Scientist: The target is an anti-sigma factor antagonist from Amycolatopsis acidicola, and the binder is an antibody Fv, numbered sequentially along each chain instead of by an antibody scheme.

Target sequence: MSEFDEVRSLPVRATDLLRVRREDSASVVVLHFTGDIDLSTAGFLAEQLRLAEESAAPPASLVADLEGVGFLGSAGLMVLARQQEQCERRGIPFLIVGSSRAVVRSIEMAGLETVLRVVPTIQEALAV

Starting heavy and light chains: VH: QVQLQQSGPDVVRPGVSVKISCKGSGYSFENFFMHWVKQSHAKSLEWIGVIQPFTGKTKYNQKFKGKAAITVDKSSSTAYLELARLTSEDSAIYYCASSDDYGLLEYWGQGTSVTVSS VL: DIVLTQSPATLSVTPGDSVSLSCRASQTVEDYLHWYQQKSHESPRLLIKYTSTLQSGIPSRFSGSGSGTDFTLSINSVETEDFGMYFCQQGNDPVLTFGAGTKLELK

The two are predicted to dock like this:
């Protein structure tokens, strides 16, 4: 079972509140999230990031696209911070795409703006 | 069930300090912002400040800078509010409140009464 | 700081009445406007979050509406357990602020 096929061909299974669409290329794995990242969906976020990391090999990058995310709570921020730490240990660049106030503000209020690598567009994430 | 249990009431003399505790249970303590709110004389609610227990980041209402200090002990899932150099204006009920969202006060403690006796 | 003005200060009603409580912000708070109920000798309780989302466990007779600077909490068919204080609070600004409250009391 390929992570590509499962994500691209199937309805969202974890929750109606958070969905993901995965895109892979030779050098990057991109996860496009849509919905809310709160206590009830943070586990789904973590699982999808873990699955994508398993299929990424250095020098490939992992990108979490949060442009479709309307709420990013503290539980989700902790998942992202832990994923950043894990990707660093494995030499996998981890980037977050986010320009909405909901995403940017949440990262700032939690004090994670220097921990997480956030860029405003997918084009900027791919240029890394 | 999220529960926030605060320490009992304090009656203190002016000029001393007091430290109020708020123990969280039924959730991952590090995942939620922890806020403190002052309620003076039954009506007025004032936000004191917030801490994110995972990062340790705090933010304070400017009115309470120099008066209030917010800390956490992650190992005991407990937040603290310390109030310094107490005056009669500090007599109030103090609430802790937690939420996944910075701007929301979703779960509230039972409140701690502080009385500054002259 | 964002000032929230609640009106009326006191609202006297008979059980079964339907009422509306107003909260006006000095500048836009988008939809980051929340409503709390505080009964005598209790801590505040979240009723409505993000302008219109009912908190779990809150009766459906409560509802919220509005946007930007003008917000309304509505109670359809007030029950005797609903008497108490109602506060609005904004979370749009990093410095959180509350309205002065509306007292809902028996006429």
């Amino acid at each position: 079972m390929s992570e590509f096929d499962e994500v691209r061909s199937l309805p969202v299974r974890a929750t109606d509140l958070l969905r993901v669409r995965r895109e892979d290329s030779a050098s990057v794995v991109v996860l496009h999230f849509t919905g809310d990242i709160d206590l009830s969906t943070a586990g789904f976020l973590a699982e999808q990031l873990r699955l994508a990391e398993e299929s990424a090999a250095p020098p490939a990058s992992l990108v979490a696209d949060l442009e479709g995310v309307g709420f990013l709570g503290s539980a989700g921020l902790m998942v992202l911070a832990r994923q950043q730490e894990q990707c660093e240990r494995r030499g996998i660049p981890f980037l977050i795409v986010g320009s909405s106030r909901a995403v940017v503000r949440s990262i700032e209020m939690a004090g994670l703006e220097t921990v997480l690598r956030v860029v405003p567009t997918i084009q900027e994430a791919l240029a890394v | 069930q999220v529960q926030l249990q605060q320490s009992g009431p304090d009656v203190v003399r002016p000029g001393v300090s007091v430290k109020i505790s708020c123990k969280g249970s039924g959730y991952s303590f590090e995942n939620f912002f922890m806020h403190w709110v002052k309620q003076s004389h039954a009506k007025s609610l004032e936000w004191i400040g917030v801490i994110q227990p995972f990062t340790g980041k705090t933010k304070y209402n400017q009115k309470f800078k120099g008066k209030a200090a917010i800390t956490v002990d992650k190992s005991s899932s407990t937040a603290y509010l310390e109030l310094a150099r107490l005056t009669s204006e500090d007599s109030a009920i103090y609430y802790c409140a937690s939420s996944d969202d910075y701007g929301l006060l979703e779960y509230w403690g039972q409140g701690t009464s502080v009385t500054v006796s002259s | 700081d964002i000032v929230l003005t609640q009106s009326p200060a006191t609202l006297s009603v008979t059980p079964g009445d339907s009422v509306s409580l107003s909260c006006r912000a000095s500048q836009t708070v988008e939809d980051y406007l929340h409503w709390y109920q505080q009964k005598s000798h209790e801590s505040p309780r979240l009723l409505i979050k993000y302008t219109s989302t009912l908190q779990s466990g809150i009766p459906s007779r409560f509802s919220g509406s509005g946007s930007g600077t003008d917000f309304t909490l509505s109670i359809n068919s007030v029950e005797t357990e609903d008497f108490g204080m109602y506060f609005c609070q904004q979370g749009n600004d990093p410095v959180l602020t509350f309205g002065a409250g509306t007292k809902l009391e028996l006429k």

What is the site like?

Colleague: It spans helices and loops. The target offers hydrophobic side chains, including Leu39, Phe71, Met78 and Met109, along with polar Ser74 and positively charged Arg82, Arg101 and Arg105. I call binder residues heavy or light, and all others are the target's. Every structure and binding outcome here is computed, not measured.

Scientist: The first step is heavy p.Phe33Val, replacing a ring that rests against Ser74, Met109 and Ala110. How does binding shift, if at all?

Colleague: Predicted binding shifts upward, so this becomes the parent, the design we build on. Valine only grazes Ser74, but its neighbours rearrange: heavy Gln52 moves from Ala110 to Met78, heavy Phe54 moves from Ala81 to Arg82, and heavy Lys57 hydrogen-bonds to the Gly111 backbone. The gain may come from that resettling.

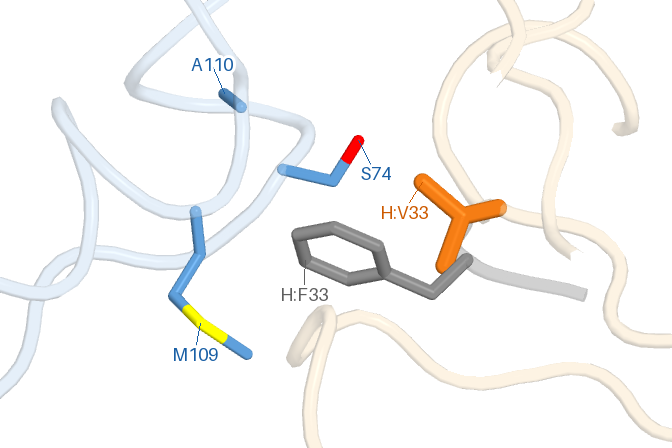
Heavy p.Phe33Val, with the old side chain gray, the new one orange, and target Ser74, Met109 and Ala110 blue. In every panel, a dashed line is a polar contact in that particular model; the text goes by what most predictions agree on, which may be fewer bonds.

Scientist: Next come heavy p.Val33Phe, p.Thr55Asn and p.Asp100Glu. The valine grazes Ser74, the threonine grazes Met78, and the aspartate lies against Phe71 while bonding backbone to backbone with Ser74. What is the effect on affinity?

Colleague: Predicted affinity increases, making this the parent. Heavy Glu100 keeps the Ser74 bond, fits against Asp38 and Leu39, and hydrogen-bonds to the Leu39 backbone. The restored ring meets Ser74 and Ala110, while heavy Asn55 brushes Leu112. Glutamate's extra reach may suit the Leu39 loop, though the substitutions cannot be credited separately.

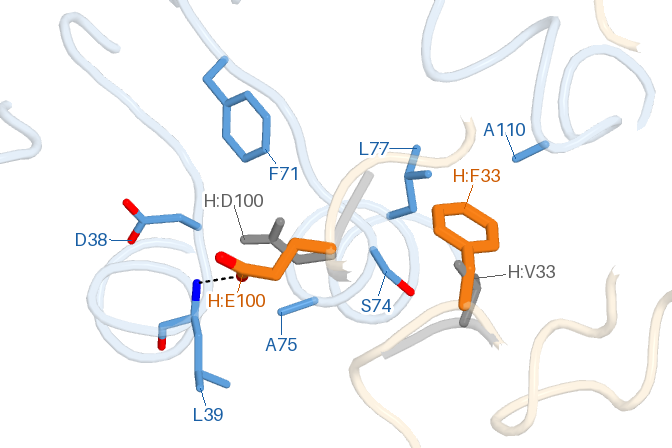
Heavy p.Asp100Glu and p.Val33Phe with target Asp38, Leu39, Phe71, Ser74 and Ala110.

Scientist: Light Gly91 hydrogen-bonds to Arg105 through its backbone. Does light p.Gly91Ser compromise binding?

Colleague: No, it roughly matches the parent in the prediction, and the parent stays. Serine keeps that bond, which needs no side chain. Light Asp31 gains a salt bridge to Arg101 and light Tyr32 a hydrogen bond to Arg105, without evident benefit.

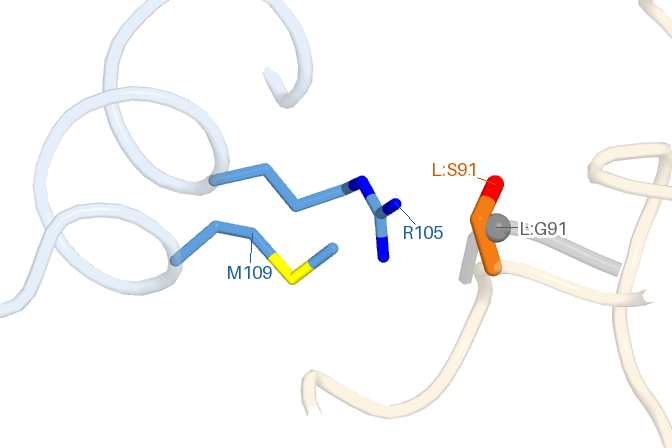
Light p.Gly91Ser with target Arg105 and Met109.

Scientist: Light Tyr50 only skims Phe71. Is light p.Tyr50Phe harmful or helpful?

Colleague: Harmful, the prediction suggests, so tyrosine stays. Phenylalanine lacks the hydroxyl but skims Phe71 just the same, and some heavy-chain hydrogen bonds rearrange. The contacts don't explain the loss.

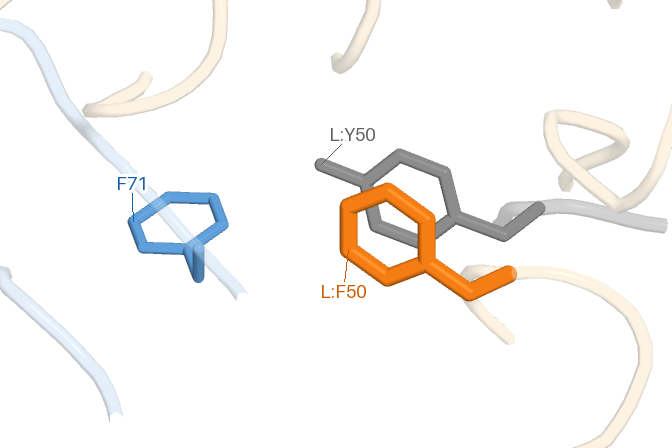
Light p.Tyr50Phe beside target Phe71.

Scientist: Take heavy p.Phe33Lys with light p.Tyr32Asp and p.Tyr50Gly. In that order, the old rings touch Ser74 and Ala110, lean on Arg105, and skim Phe71. Can you tell me how binding shifts?

Colleague: It shifts sharply downward in the prediction. Heavy Lys33 hydrogen-bonds to Ser74 and light Asp32 pairs with Arg101, but light Gly50 makes no lasting contact. The salt bridge from heavy Glu30 to Arg82 disappears, as does the backbone bond from heavy Glu100 to Ser74. The new polar contacts probably cannot replace the shape the rings provide.

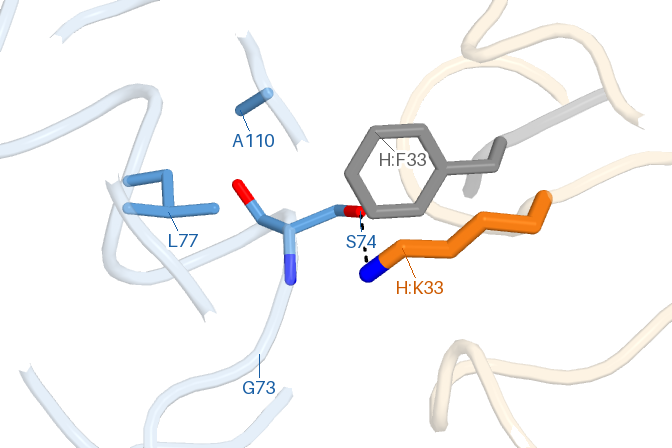
Heavy p.Phe33Lys with target Gly73, Ser74, Leu77 and Ala110.

Scientist: On the same parent, consider heavy p.Glu100Lys with light p.Tyr50Arg and p.Asp93Ile. The glutamate engages Asp38, Leu39 and Ser74, while the tyrosine just reaches Phe71 and the aspartate just reaches Met109. How do you evaluate the effect on affinity?

Colleague: Predicted affinity decreases greatly. The binder cannot be placed reliably, so I can't describe new contacts. Lysine cannot accept a hydrogen bond from a backbone amide as glutamate can, and every substitution makes the binder more positive against an arginine-bearing site. Either could contribute.

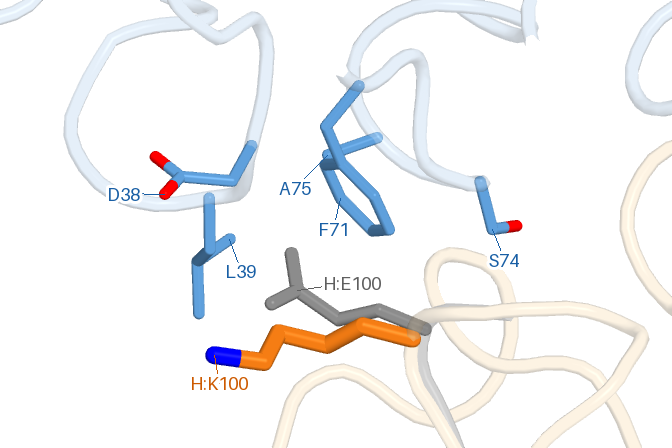
Heavy p.Glu100Lys with target Asp38, Leu39, Phe71, Ser74 and Ala75.

Scientist: The parent still has heavy Phe33 against Ser74 and Ala110. Does heavy p.Phe33Arg alone compromise binding?

Colleague: Yes, it is predicted to compromise it severely. Arginine makes only glancing contact with Ser74, Leu77, Ser106 and Ala110, and light Tyr32 comes away from Arg105. This largely nonpolar patch probably compensates poorly for stripping water from a charge. That fits the lysine variant too, and the acceptance of both valine and phenylalanine.

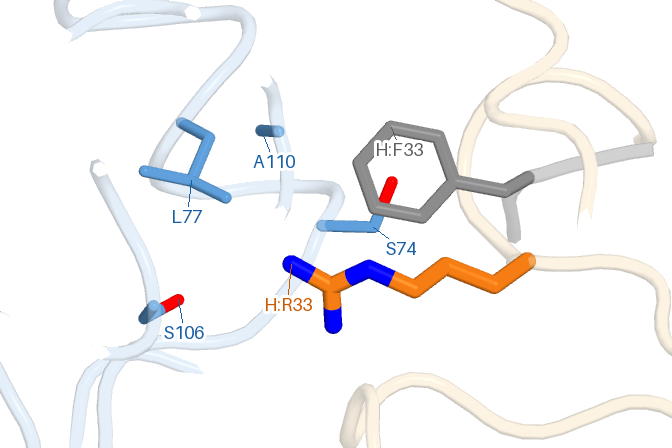
Heavy p.Phe33Arg with target Ser74, Leu77, Ser106 and Ala110.

Scientist: Next door, heavy Phe32 rests on Leu39. Does heavy p.Phe32Tyr help or harm?

Colleague: Neither, apparently: predicted binding is about level, and the parent stands. Tyrosine rests on Leu39 too, suggesting that the ring does the work and the hydroxyl adds little.

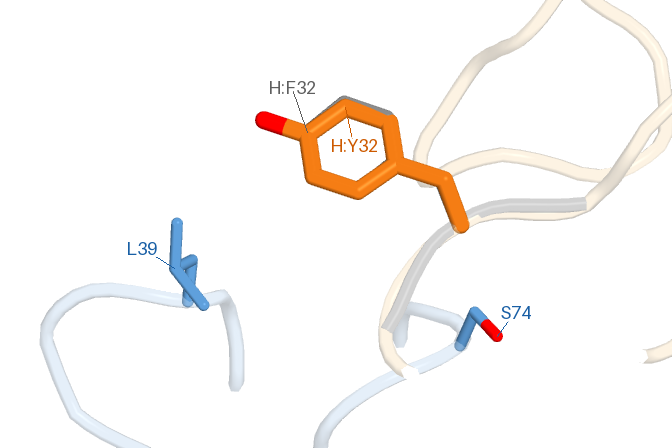
Heavy p.Phe32Tyr with target Leu39 and Ser74.

Scientist: Now heavy p.Glu30Thr and p.Tyr102Leu, with light p.Tyr32Leu. The glutamate touches Met78 and pairs with Arg82, the heavy tyrosine sits on Met109, and the light tyrosine on Arg105. Which way does binding shift, if any?

Colleague: Far downward, as modelled, so these are dropped. Heavy Thr30 only brushes Ser74 and Met78, and light Leu32 has no persistent contact, although heavy Leu102 still meets Met109. Weaker engagement of Arg82 and Arg105 together may be responsible, but no substitution is isolated.

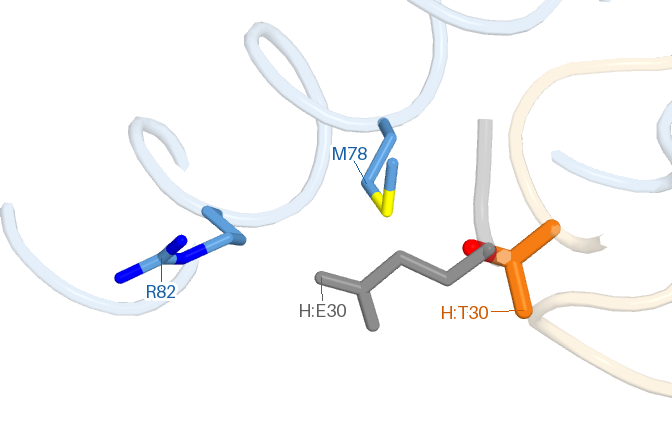
Heavy p.Glu30Thr with target Met78 and Arg82.

Scientist: This step combines light p.Glu30Asp, p.Tyr32Arg and p.Gly91Ala. The glutamate lies along Arg101 in a salt bridge, the tyrosine leans on Arg105, and the glycine backbone bonds to Arg105. What happens to affinity?

Colleague: Computed affinity decreases, and the parent is unchanged. Light Asp30 keeps the salt bridge, but light Arg32 puts a positive charge near Arg101. Light Ala91 loses the Arg105 bond and grazes Met109. Repulsion between the arginines is a plausible contributor.

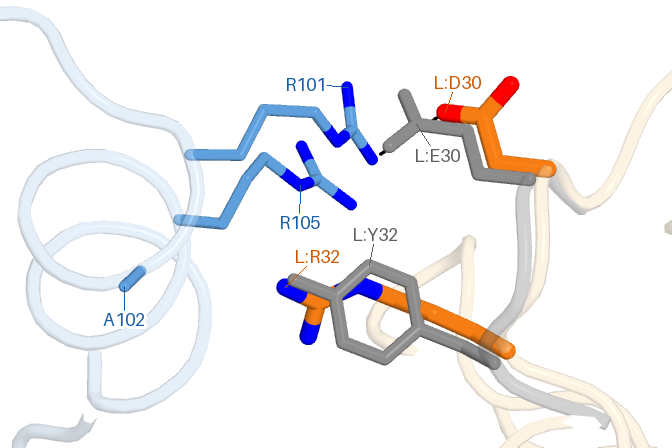
Light p.Tyr32Arg and p.Glu30Asp with target Arg101, Ala102 and Arg105.

Scientist: Then heavy p.Asn31Glu and p.Tyr102His, with light p.Glu30Lys. The asparagine touches Leu39 and Ala75 and bonds to Ser74 through its backbone, the tyrosine contacts Met109, and the glutamate pairs with Arg101. Is binding compromised relative to the parent?

Colleague: No, it's a predicted improvement, and the whole set carries forward. Heavy Glu31 keeps the old contacts and adds Met78, while heavy His102 fits against Arg105, Ser106 and Met109. Heavy Phe33 gains Leu77, and heavy Phe54 gains Leu112. Light Lys30 hardly reaches Arg101, losing that salt bridge, and heavy Glu30 lets go of Met78 and Arg82. Broader packing may outweigh the lost ion pairs, though I can't say which substitution matters most.

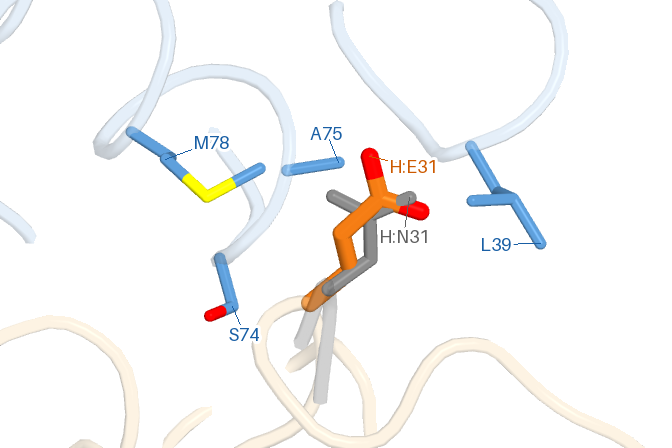
Heavy p.Asn31Glu with target Leu39, Ser74, Ala75 and Met78.

Scientist: In this parent, heavy Phe32 rests on Leu39, the light Gly91 backbone bonds to Arg101, and light Leu96 has no consistent target partner. Is heavy p.Phe32His with light p.Gly91Ser and p.Leu96Tyr harmful or helpful?

Colleague: Neither, going by the prediction, so they aren't kept. Heavy His32 only skims Leu39 and Ser74, light Ser91 keeps the backbone bond, and light Tyr96 reaches Met109. Light Asp93 also pairs with Arg105. Those gains may offset the looser fit at Leu39.

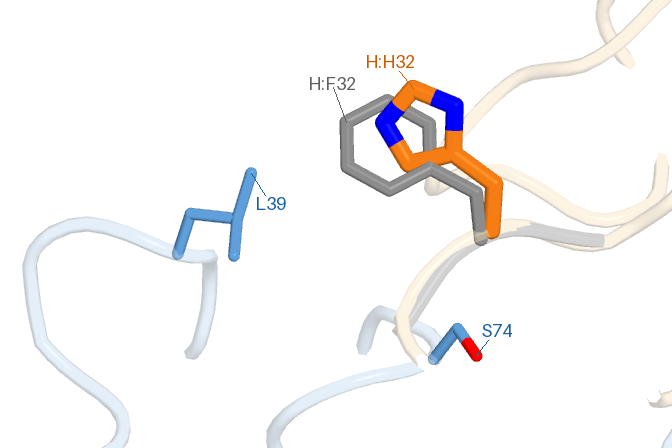
Heavy p.Phe32His with target Leu39 and Ser74.

Scientist: Consider light p.Lys30His, p.Asn92Gln and p.Pro94Thr. The lysine grazes Arg101, and the proline sits against Arg105. The asparagine bonds to both arginines through its backbone and to Arg101 through its side chain. Does binding shift?

Colleague: It shifts downward in the prediction. Light His30 lies against Arg101 and hydrogen-bonds to it, but light Gln92 loses the asparagine's bonds, and light Thr94 merely brushes Met109. Heavy Glu30 regains Arg82, while heavy Lys59 loses its salt bridge to Glu113. Disturbing the light loop's hold on the arginines is the likely cost.

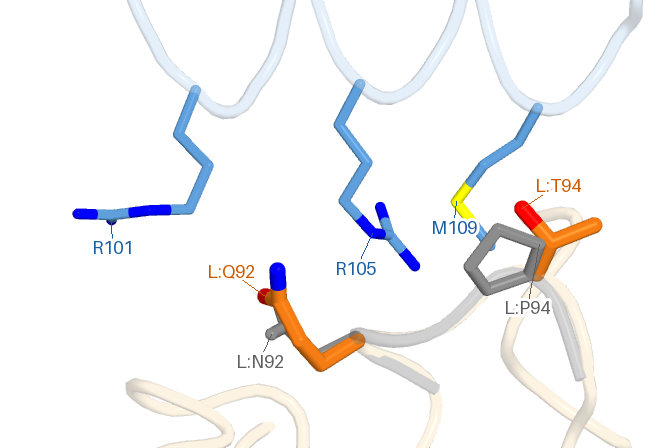
Light p.Asn92Gln and p.Pro94Thr with target Arg101, Arg105 and Met109, the parent overlaid on the variant's pose.

Scientist: Back on the parent, light p.Asn92Pro alone replaces that asparagine bonded to Arg101 and Arg105. What is its effect on affinity?

Colleague: Modelled affinity decreases, so asparagine stays. Proline keeps a backbone bond to Arg101 and meets Met109, but the position's other hydrogen bonds go, and light Pro94 leaves Arg105. Its rigid ring has no side-chain amide and may also reshape the loop.

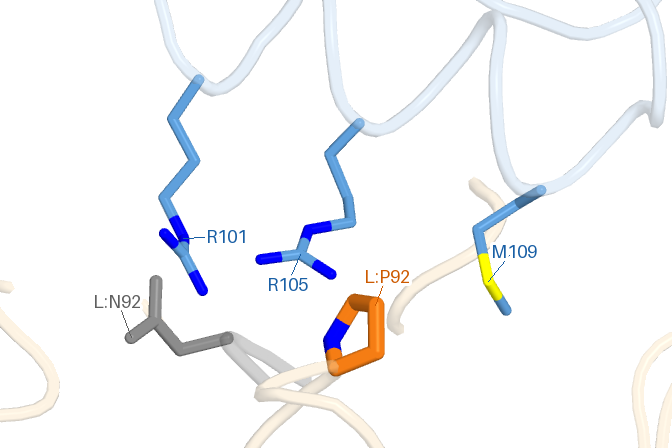
Light p.Asn92Pro with target Arg101, Arg105 and Met109.

Scientist: Now heavy p.Phe54Val, p.Lys59His and p.Asp101Ser. The phenylalanine nestles among Leu77, Met78 and Leu112, the lysine touches Met109 and pairs with Glu113, and the aspartate lies against Phe71. Do these compromise binding?

Colleague: Yes, the predicted loss is large, and they are set aside. No dependable bound arrangement emerges, so new contacts are unknown. Shrinking a hydrophobic anchor while removing the lysine's charge could explain it, but the individual effects remain unresolved.

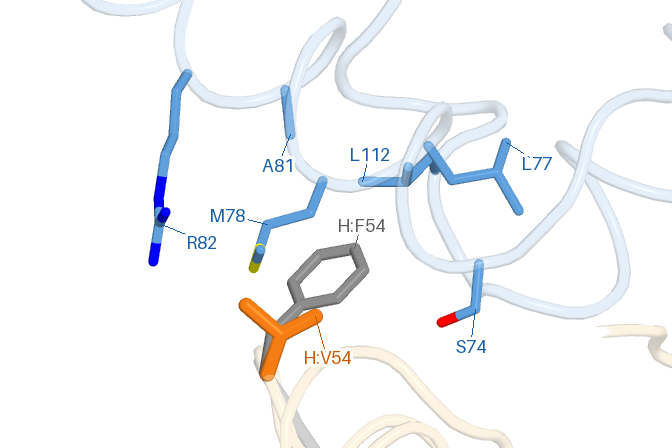
Heavy p.Phe54Val with target Leu77, Met78, Ala81 and Leu112, the variant overlaid on the parent's pose.

Scientist: Which design comes out best overall?

Colleague: The parent from the eleventh step, which has a confidently modelled interface and is predicted to bind far better than the start. It carries heavy p.Asn31Glu, p.Thr55Asn, p.Asp100Glu and p.Tyr102His, plus light p.Glu30Lys.

Its sequences: VH: QVQLQQSGPDVVRPGVSVKISCKGSGYSFEEFFMHWVKQSHAKSLEWIGVIQPFNGKTKYNQKFKGKAAITVDKSSSTAYLELARLTSEDSAIYYCASSEDHGLLEYWGQGTSVTVSS VL: DIVLTQSPATLSVTPGDSVSLSCRASQTVKDYLHWYQQKSHESPRLLIKYTSTLQSGIPSRFSGSGSGTDFTLSINSVETEDFGMYFCQQGNDPVLTFGAGTKLELK

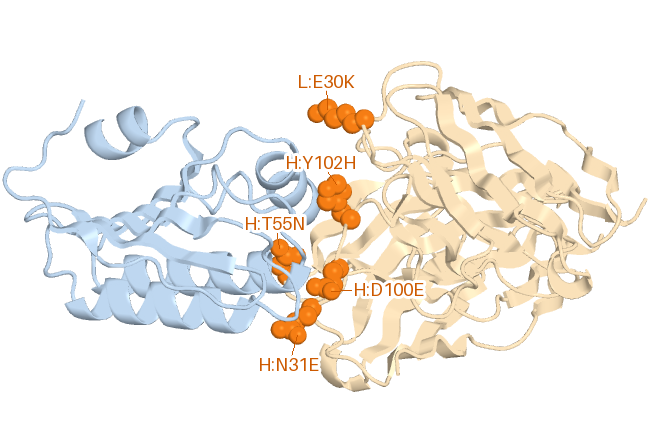
The whole final complex, with the target pale blue, the binder pale orange, and side chains that differ from the start as orange spheres.

Scientist: So what does this target want from a binder?

Colleague: The predictions favor hydrophobic side chains around Leu77, Met78, Ala110 and Leu112, supplied by heavy Phe33 and Phe54, with valine also suiting heavy position 33 in the starting background. Near Leu39 and Ser74, they favor phenylalanine or tyrosine at heavy position 32, alongside heavy Glu31 and Glu100, which combine packing with backbone hydrogen bonds. Heavy His102 and Lys59 cover Met109, and the lysine also pairs with Glu113. Apart from heavy positions 32 and 33, those preferences rest on grouped substitutions.

On the light chain, they favor Tyr32 and hydrogen-bonding Asn92 facing the Arg101 and Arg105 patch, and keeping Tyr50 despite its faint contact. They argue against positive charge at heavy position 33 and proline at light position 92 and, less certainly, against positive charge at heavy position 100 or light position 32 and removing several rings at once. Close packing and preserved backbone bonds appear to count for more here than an added salt bridge.